A minibinder against a gammaproteobacterial RNA 2',3'-cyclic phosphodiesterase

The surface that the binder covers on this RNA 2',3'-cyclic phosphodiesterase is formed by several strands and their neighboring loops. It combines exposed phenylalanines with histidines and many basic side chains. The binder is a helical protein of 64 residues.

Target sequence: MVVSGKHRLFFALVPDQAVRRQVHDVQQLLGIDGRAVGPANLHVTLAFLGMQDAAAIPRISAVASGLSFEPCRVVLDHLGVFGRGSVLWLGAGAIPAALQNFQQALVAALMAAGIGHDPKPWKLHLTLYRRLRNPPPRLGSVAIEWRLTGFDLIESVGAKNGVEYHSIGHWDAAG

Starting binder sequence: MSKIEEYVEDALAYAEDEKEYERLKALADEEIKEKAIEQAGDVEDDPEYLMFELRRLVAEKLAQ

In silico complex, binder last:
């Protein structure tokens, strides 16, 4: 009960413990001067929804329940930076067509339901570090296999020491 | 640099290229910055969410 009935929401792919550990190993190997994203906050955003009234959550959940997530595999093997060079992320050289199509279908369903979203084309990325002061070092090969079996609706909640991400909905490929 | 400007610069670090950075920096006036921060909440640890709000509010202004 942090806001006046407003909830900061987004849909995301949330890594399991094994993927989180491998990402953490990459962060440790880099050991760079910046702000590392903590294990609990690692994710790939599918769609930002903005601040939503609590009354909208059932409708948002219904949109997600109307979609089918096809199991797929992505390999995080691409290190990238955004244009100012201070945000380092892991991406994939090859994005499965099923995943690309799912993200497009999610956005289309949100639009059809009149729910806010970011119109910018989706770029699959998992942020590793923010506020880099120097160009990141080169790594040798990086390959983190991630079996994708579902997606989450996440609420971002302010806390004493930053933000906490809480899953308030989860949809599996088997369901 | 003010707190607002610090938050906005952290968000703008998510610009895909220099062209987007310069465009958003020019178009996000003080009203947009303040509204984006209000709608994104406390953004110190969530700058990408603030970037989403900046993009959305700039797009809304241009559509008026």
């Amino acid at each position: 009960m942090v806001v006046s009935g407003k909830h900061r929401l987004f849909f995301a792919l949330v890594p399991d413990q094994a993927v989180r550990r491998q990402v953490h190993d990459v962060q440790q190997l880099l050991g760079i001067d910046g702000r590392a994203v903590g294990p609990a906050n690692l994710h790939v955003t599918l769609a930002f929804l903005g601040m939503q009234d609590a009354a909208a959550i059932p409708r948002i959940s219904a949109v997600a329940s109307g979609l089918s997530f096809e199991p797929c595999r992505v390999v995080l093997d691409h290190l990238g930076v955004f244009g100012r060079g201070s945000v380092l992320w892991l991406g994939a050289g090859a994005i499965p067509a099923a995943l690309q199509n799912f993200q497009q279908a999610l956005v289309a369903a949100l639009m059809a339901a009149g729910i806010g979203h970011d119109p910018k084309p989706w770029k699959l990325h998992l942020t590793l570090y923010r506020r880099l002061r120097n160009p990141p070092p080169r790594l040798g090969s990086v390959a983190i296999e991630w079996r994708l079996t579902g997606f989450d609706l996440i609420e971002s909640v302010g806390a004493k020491n930053g933000v906490e991400y809480h899953s308030i909905g989860h949809w599996d490929a088997a369901g | 640099m003010s707190k607002i400007e610090e938050y906005v610069e952290d968000a703008l670090a998510y610009a895909e290229d220099e062209k987007e950075y310069e465009r958003l920096k020019a178009l996000a006036d003080e009203e947009i910055k303040e509204k984006a921060i209000e709608q994104a909440g406390d953004v110190e640890d969530d700058p990408e969410y603030l970037m989403f709000e900046l993009r959305r509010l700039v797009a809304e202004k241009l559509a008026q």

All structures described here are computed, as is every verdict on whether a mutation helps, harms or preserves binding; nothing is measured.

At the start, the binder's fourth helix lays E48, Y49 and F52 against target F48. Its first helix places Y14 against target F82, V87 and R130, while acidic binder residues pair with target R8, R84, K120 and R131. Each variant is made from, and compared with, the best design so far, called the working design.

1. The model says D46L weakens the interface with the target. In the loop before the binder's fourth helix, aspartate forms a salt bridge with target R8 and a hydrogen bond to S156. Leucine can make neither and instead rests against target R8, V163 and Y165. Nonpolar contact seems a poor exchange for these polar interactions, and D46 stays.

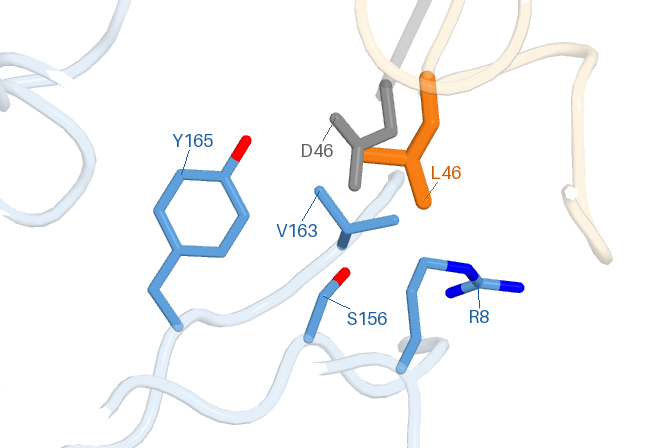
D46L beside target R8, S156, V163 and Y165, with the old side chain gray, the new one orange and the target's residues blue. Dashes in these pictures mark polar contacts in a single prediction; some don't hold up in repeat predictions, and the text doesn't count them.

2. What is modeled in this case is E18Q, and it appears to leave binding essentially unaffected. Glutamate on the second helix lies against target R84 and pairs with its charge, whereas neutral glutamine only grazes it. Binder F52 also loses contact with target L49. The salt bridge apparently contributes little, but without a gain the mutation is not adopted.

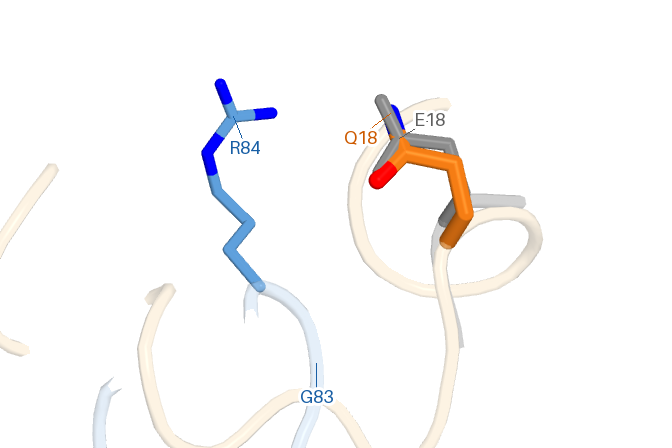
E18Q with target G83 and R84.

3. Predicted binding after A13G is about the same. Alanine and glycine alike sit on the first helix only just within reach of target F82, R84, S86 and V87, so the methyl group probably matters little. Elsewhere, binder Y14 gains a hydrogen bond to target T127, and binder R55 loses its salt bridge with target D118. A13 remains.

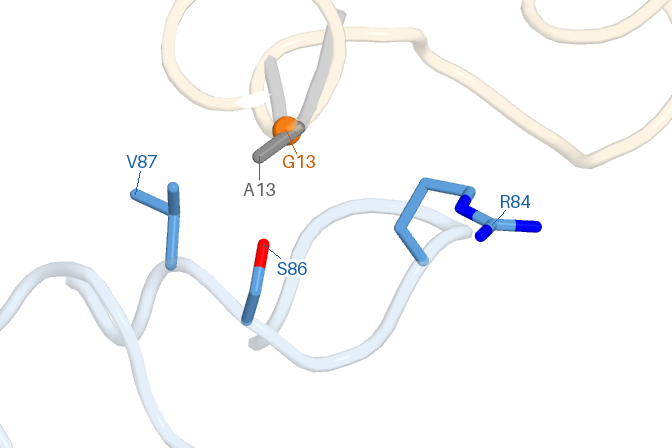
A13G with target R84, S86 and V87.

4. According to the model, Y49F leaves the interface about as strong as before. Tyrosine on the fourth helix contacts target R8, L9, F10, F48 and G50 and hydrogen-bonds to the backbone of L9 and G50. Phenylalanine lacks the hydroxyl and keeps only the packing against R8, F48 and G50, which suggests that the ring supplies most of the benefit. The working design keeps Y49.

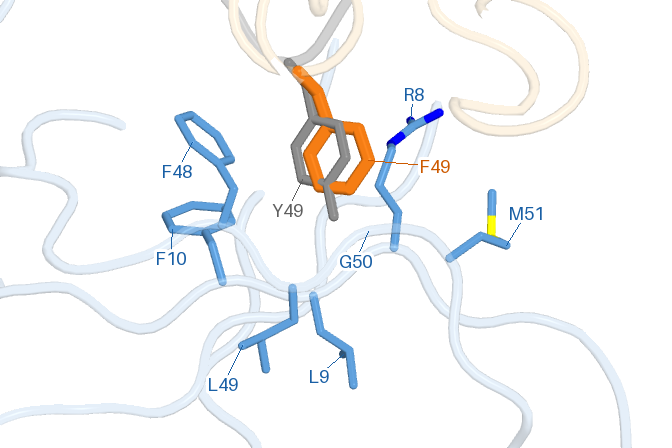
Y49F among target R8, L9, F10, F48 and G50.

5. The next modeled mutation is E48H, and it appears to impair binding severely. Glutamate on the binder's fourth helix lies against target F48 and hydrogen-bonds to target H125. Histidine keeps the packing but loses the bond. A largely neutral ring is probably a poor substitute for a carboxylate in these basic surroundings, and the variant is discarded.

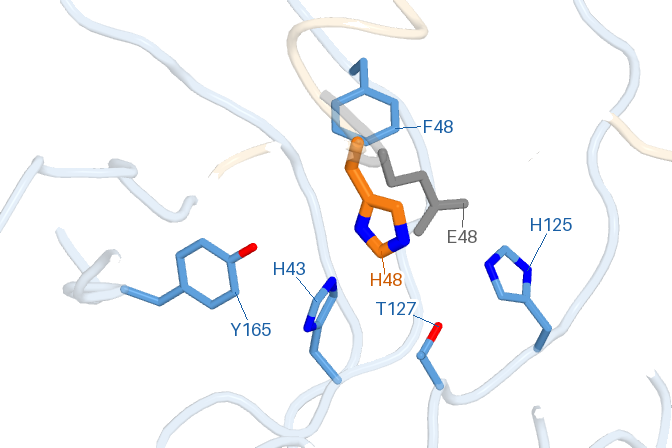
E48H with target H43, F48, H125 and T127.

6. Binding after A15G and D42F together is predicted to be much weaker. In the loop after the first helix, alanine makes a backbone hydrogen bond with target G83, but glycine holds no lasting contact. Binder E16 loses its bond to G83 too, although A13 gains one. At loop position 42, an aspartate that skims target R8 becomes a ring packed against target R8, G158 and V163. Added flexibility or lost charge could be responsible, and neither mutation is kept.

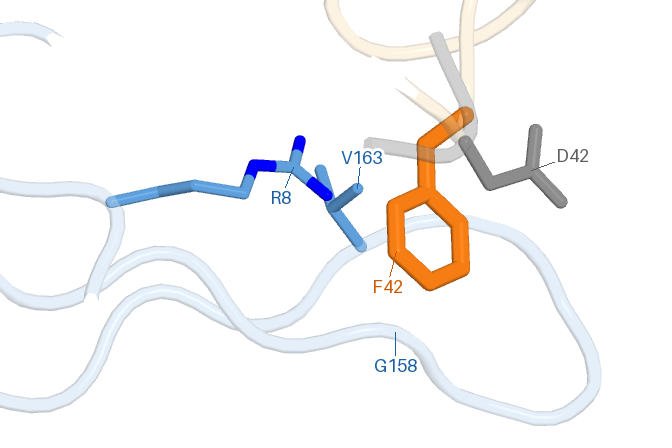
D42F with target R8, G158 and V163.

7. The model says E48D greatly weakens the interface. Aspartate preserves the charge but is one methylene shorter. It loses the hydrogen bond to target H125 and the packing on target F48, making only faint contact with F48, H43 and R130. Taken with E48H, this suggests that the position needs both reach and a suitable polar tip. E48 is retained.

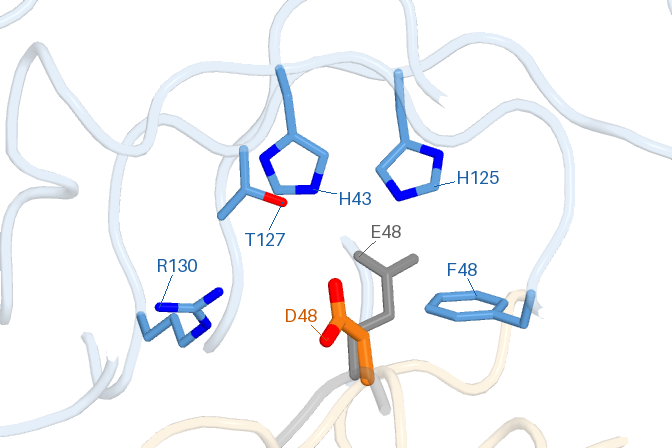
E48D with target H43, F48, H125, T127 and R130.

8. Y14F and P47A are modeled together, and they appear to enhance binding. Phenylalanine sits against target F82, V87 and R130 just as tyrosine does. Alanine, at the start of the fourth helix, largely gives up proline's contact with R130, while binder V43 and D46 gain packing on target V163. Removing a hydroxyl from a partly nonpolar site may help, as may a less constrained backbone, but their shares are unknown. The variant becomes the working design.

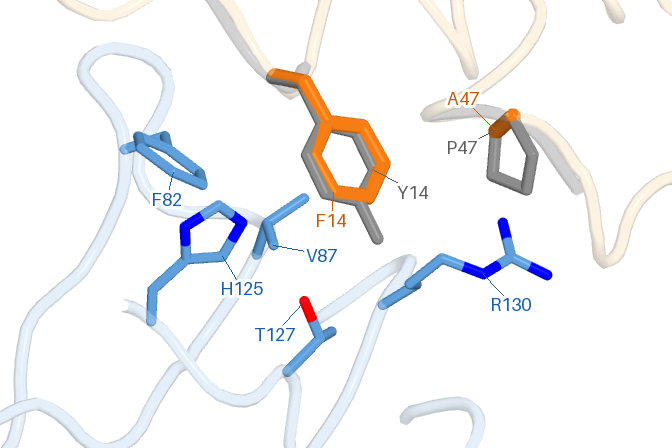
Y14F and P47A with target F82, V87, H125, T127 and R130.

9. With A13G made in this new background, predicted binding is essentially unchanged. Either residue merely brushes target F82, S86 and V87. Binder D10 gains a salt bridge with target R130 and binder F14 reaches target T127, while binder V43 and D46 lose their packing on target V163. The methyl group again looks dispensable, and the working design stands.

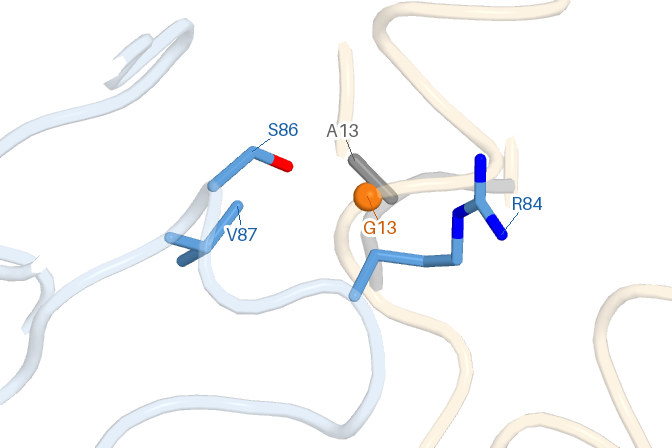
A13G in the new background, with target R84, S86 and V87.

10. The model says F14Y combined with E53V weakens the interface. The restored tyrosine touches the same target residues as phenylalanine: F82, V87 and R130. On the fourth helix, glutamate lightly touches target G50 and M51, and valine has no persistent contact. The result fits a preference for phenylalanine at position 14, but the lost acid or valine's lower helix propensity could also explain it. Both mutations are dropped.

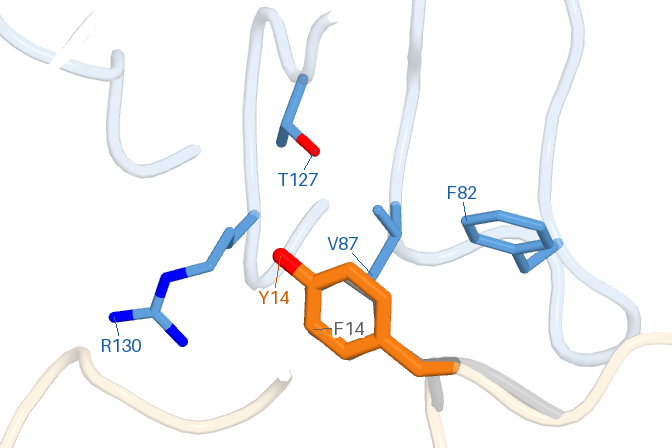
F14Y with target F82, V87, T127 and R130.

11. Modeled here are Q39E and V43A, which appear to enhance binding. Position 39, on the third helix, stays at the fringe of target R8 and M51. In the following loop, alanine gives up valine's packing on target G162 and V163. Binder D42 now hydrogen-bonds to the backbone of target G158, binder D10 pairs with target R130, and binder F14 meets target T127. A smaller side chain may let the loop settle, and extra negative charge may suit the basic surface. Both mutations enter the working design.

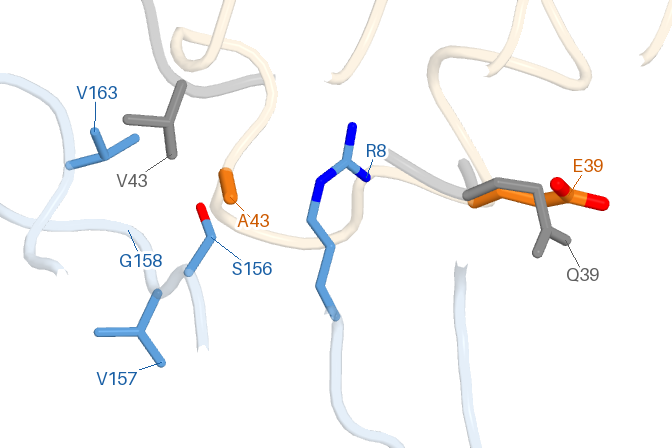
V43A and Q39E with target R8, S156, V157, G158 and V163, the old binder laid onto the new pose.

12. Binding after A43P and Y49H is predicted to be weaker. Proline loses alanine's light contacts with target R8, S156 to G158, and V163. Histidine keeps the packing on target R8, F48 and G50, but not tyrosine's backbone hydrogen bonds or its contact with L9 and F10. Y49F tolerates those same losses, so the smaller, more polar ring or a stiffened loop is a likelier cause. The pair is set aside.

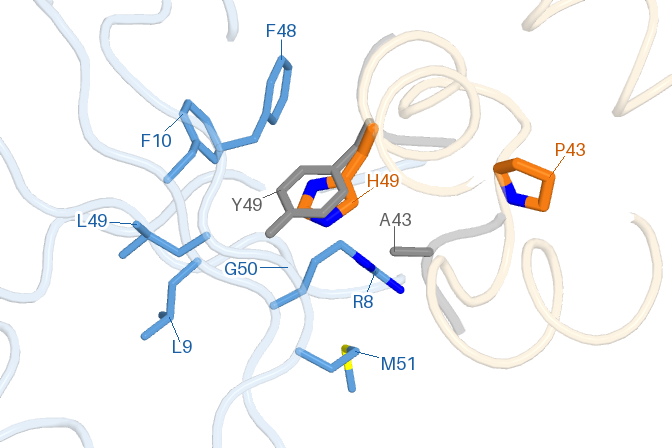
Y49H and A43P with target R8, L9, F10, F48 and G50.

13. In the model, E39D with E48K weakens the interface greatly. The shorter acid at position 39 slips away from target R8 and just touches M51. Lysine still packs on target F48 and even hydrogen-bonds to target H125, so that bond alone does not appear to secure a good outcome. Charge reversal on a basic surface is a plausible cause, consistent with the other replacements of binder E48, although E39D may contribute. Neither is carried forward.

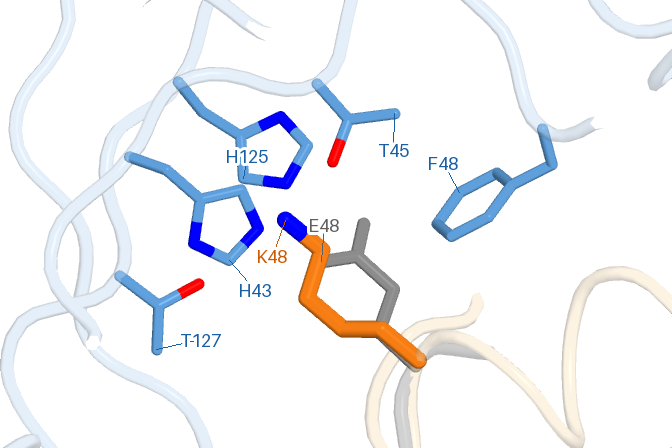
E48K with target H43, T45, F48, H125 and T127.

14. What is modeled next is F52V, and it appears to impair binding severely. Phenylalanine on the fourth helix spans target F48, G50, H117 and D118, whereas valine reaches only F48 and D118. New salt bridges, from binder E16 to target K123 and binder E44 to target R35, do not compensate. A small branched side chain probably leaves this patch underfilled, and F52 stays.

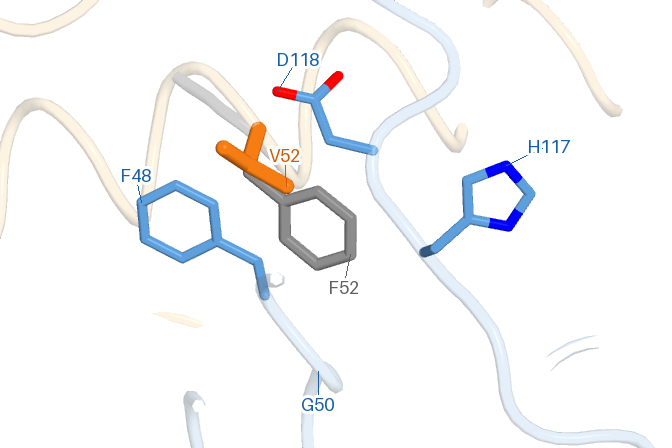
F52V with target F48, G50, H117 and D118.

15. Predicted binding after A13E and Y21F is weaker. Unlike the barely engaged alanine, glutamate forms a salt bridge with target R84 and a hydrogen bond to S86. Position 21, on the second helix, packs on R84 with either ring. Binder E18 loses its own salt bridge to R84, so the arginine may simply change partners. The contacts do not clearly explain the decline, and the working design is unchanged.

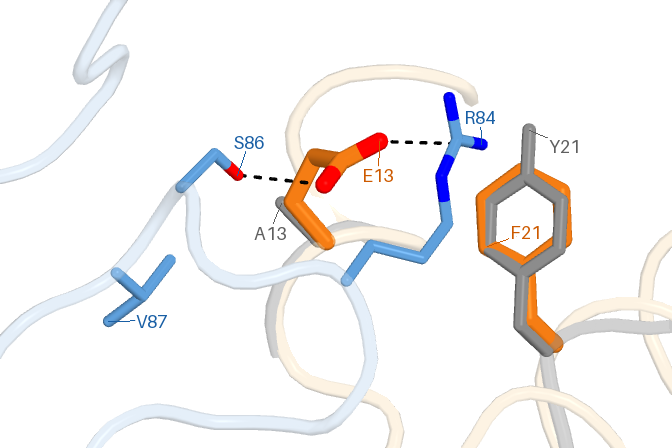
A13E and Y21F with target R84, S86 and V87.

16. The model says E18Q with F52Y leaves the interface roughly intact. Glutamine again gives up the salt bridge with target R84. Tyrosine packs on target F48 and H117, though no longer on G50 or D118. Since E18Q alone also changes little, position 52 seems to accept either large aromatic ring, in contrast to valine. The variant is not adopted.

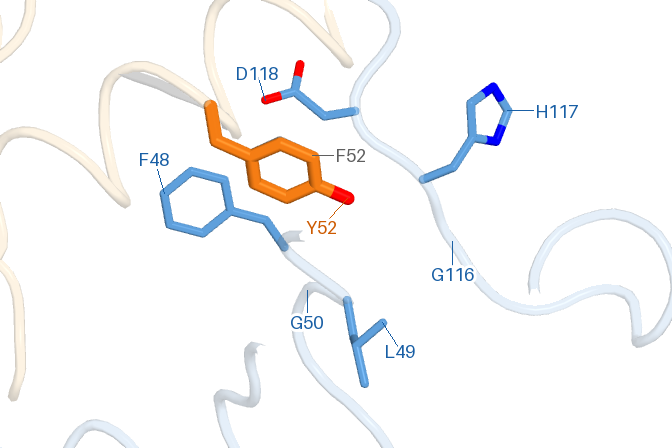
F52Y with target F48, G50, H117 and D118.

17. The modeled pair D42F and D45F appears to impair binding. In this binder loop, D42 hydrogen-bonds to the backbone of target G158, and D45 forms salt bridges with target R35 and R130. F42 finds no stable partner, while F45 offers only packing on target G162 and V163. As with D46L, trading loop carboxylates for nonpolar bulk seems unfavorable, and both aspartates remain.

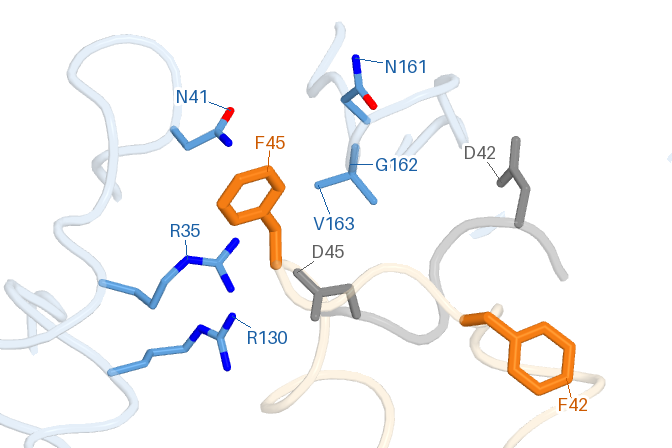
D45F and D42F with target R35, R130, G162 and V163, the old binder laid onto the new pose.

18. Binding after A40M is predicted to be stronger. In the working design, this third-helix alanine hardly reaches target R8. Methionine packs against the arginine and makes a backbone hydrogen bond to it, while binder D42 gains a salt bridge and binder A43 a packing contact with the same residue. The long, flexible side chain may hold R8 where its neighbors can engage it. M40 joins the working design.

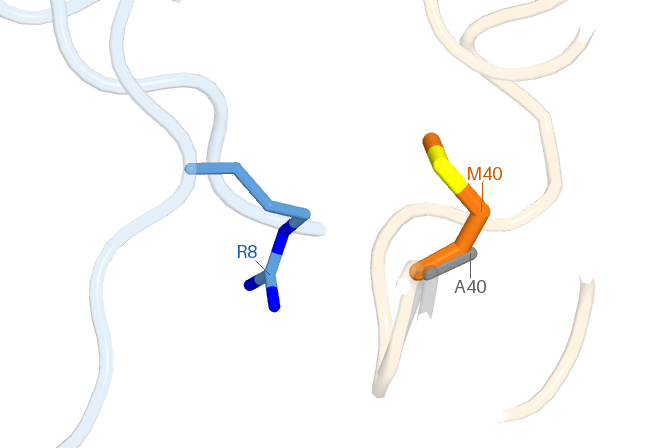
A40M with target R8.

19. The model says M40Y with A43L weakens the interface. Tyrosine keeps the backbone hydrogen bond to target R8 but loses methionine's packing, while leucine contacts target R8 and G158. Binder D42 loses its bonds to both, although binder D46 now pairs with R8 and binder E44 with target R131. The bulkier residues may crowd D42 out of place, and neither is kept.

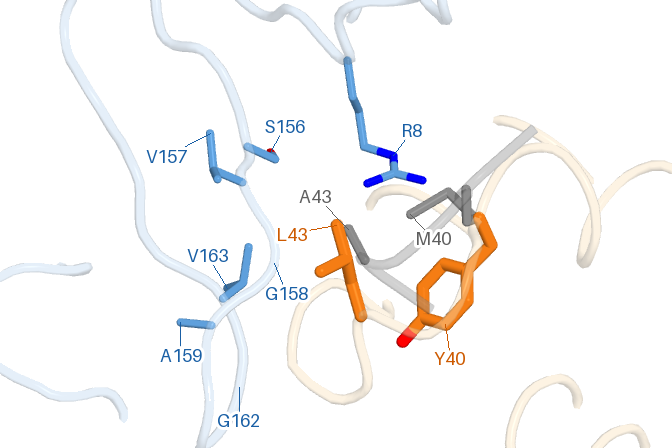
A43L and M40Y with target R8, S156, G158 and V163.

The best design overall is variant 18, which carries Y14F, Q39E, A40M, V43A and P47A. It is predicted to bind far better than the starting design, and its interface is modeled with confidence.

Final binder sequence: MSKIEEYVEDALAFAEDEKEYERLKALADEEIKEKAIEEMGDAEDDAEYLMFELRRLVAEKLAQ

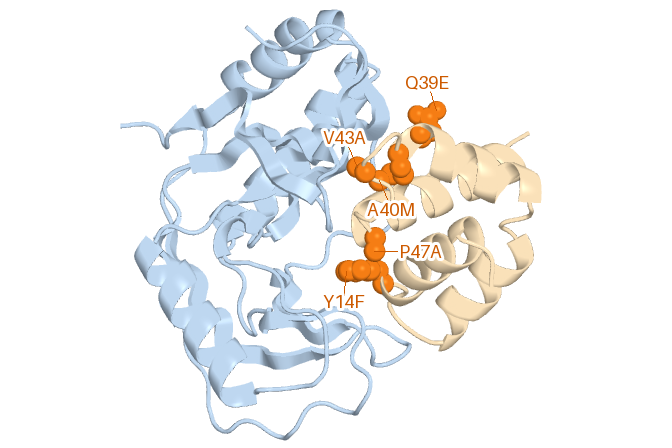
The final complex, with the target pale blue, the binder pale orange and the side chains that differ from the start as orange spheres.

The predictions favor an interface centered on the binder's fourth helix. Position 48 calls for glutamate, which has both the charge and the length to suit the site around target H125. Positions 49 and 52 favor phenylalanine or tyrosine against target F48 and its neighbors. A further aromatic at position 14 covers target F82, V87 and R130, with phenylalanine favored, at least alongside A47.

Around target R8, the predictions favor methionine at binder position 40, followed by an acidic loop with aspartates at 42, 45 and 46 and a small alanine at 43. Of the adopted mutations, only A40M shows its benefit in isolation. The methyl group of binder A13 and the charge of binder E18 appear to matter little.

The changes to avoid, on these predictions, are replacing binder E48, shrinking F52 and exchanging the loop aspartates for hydrophobic residues. Glycine at 15, histidine at 49, tyrosine at 40 and proline or leucine at 43 also warrant caution, although each appears only in a paired variant.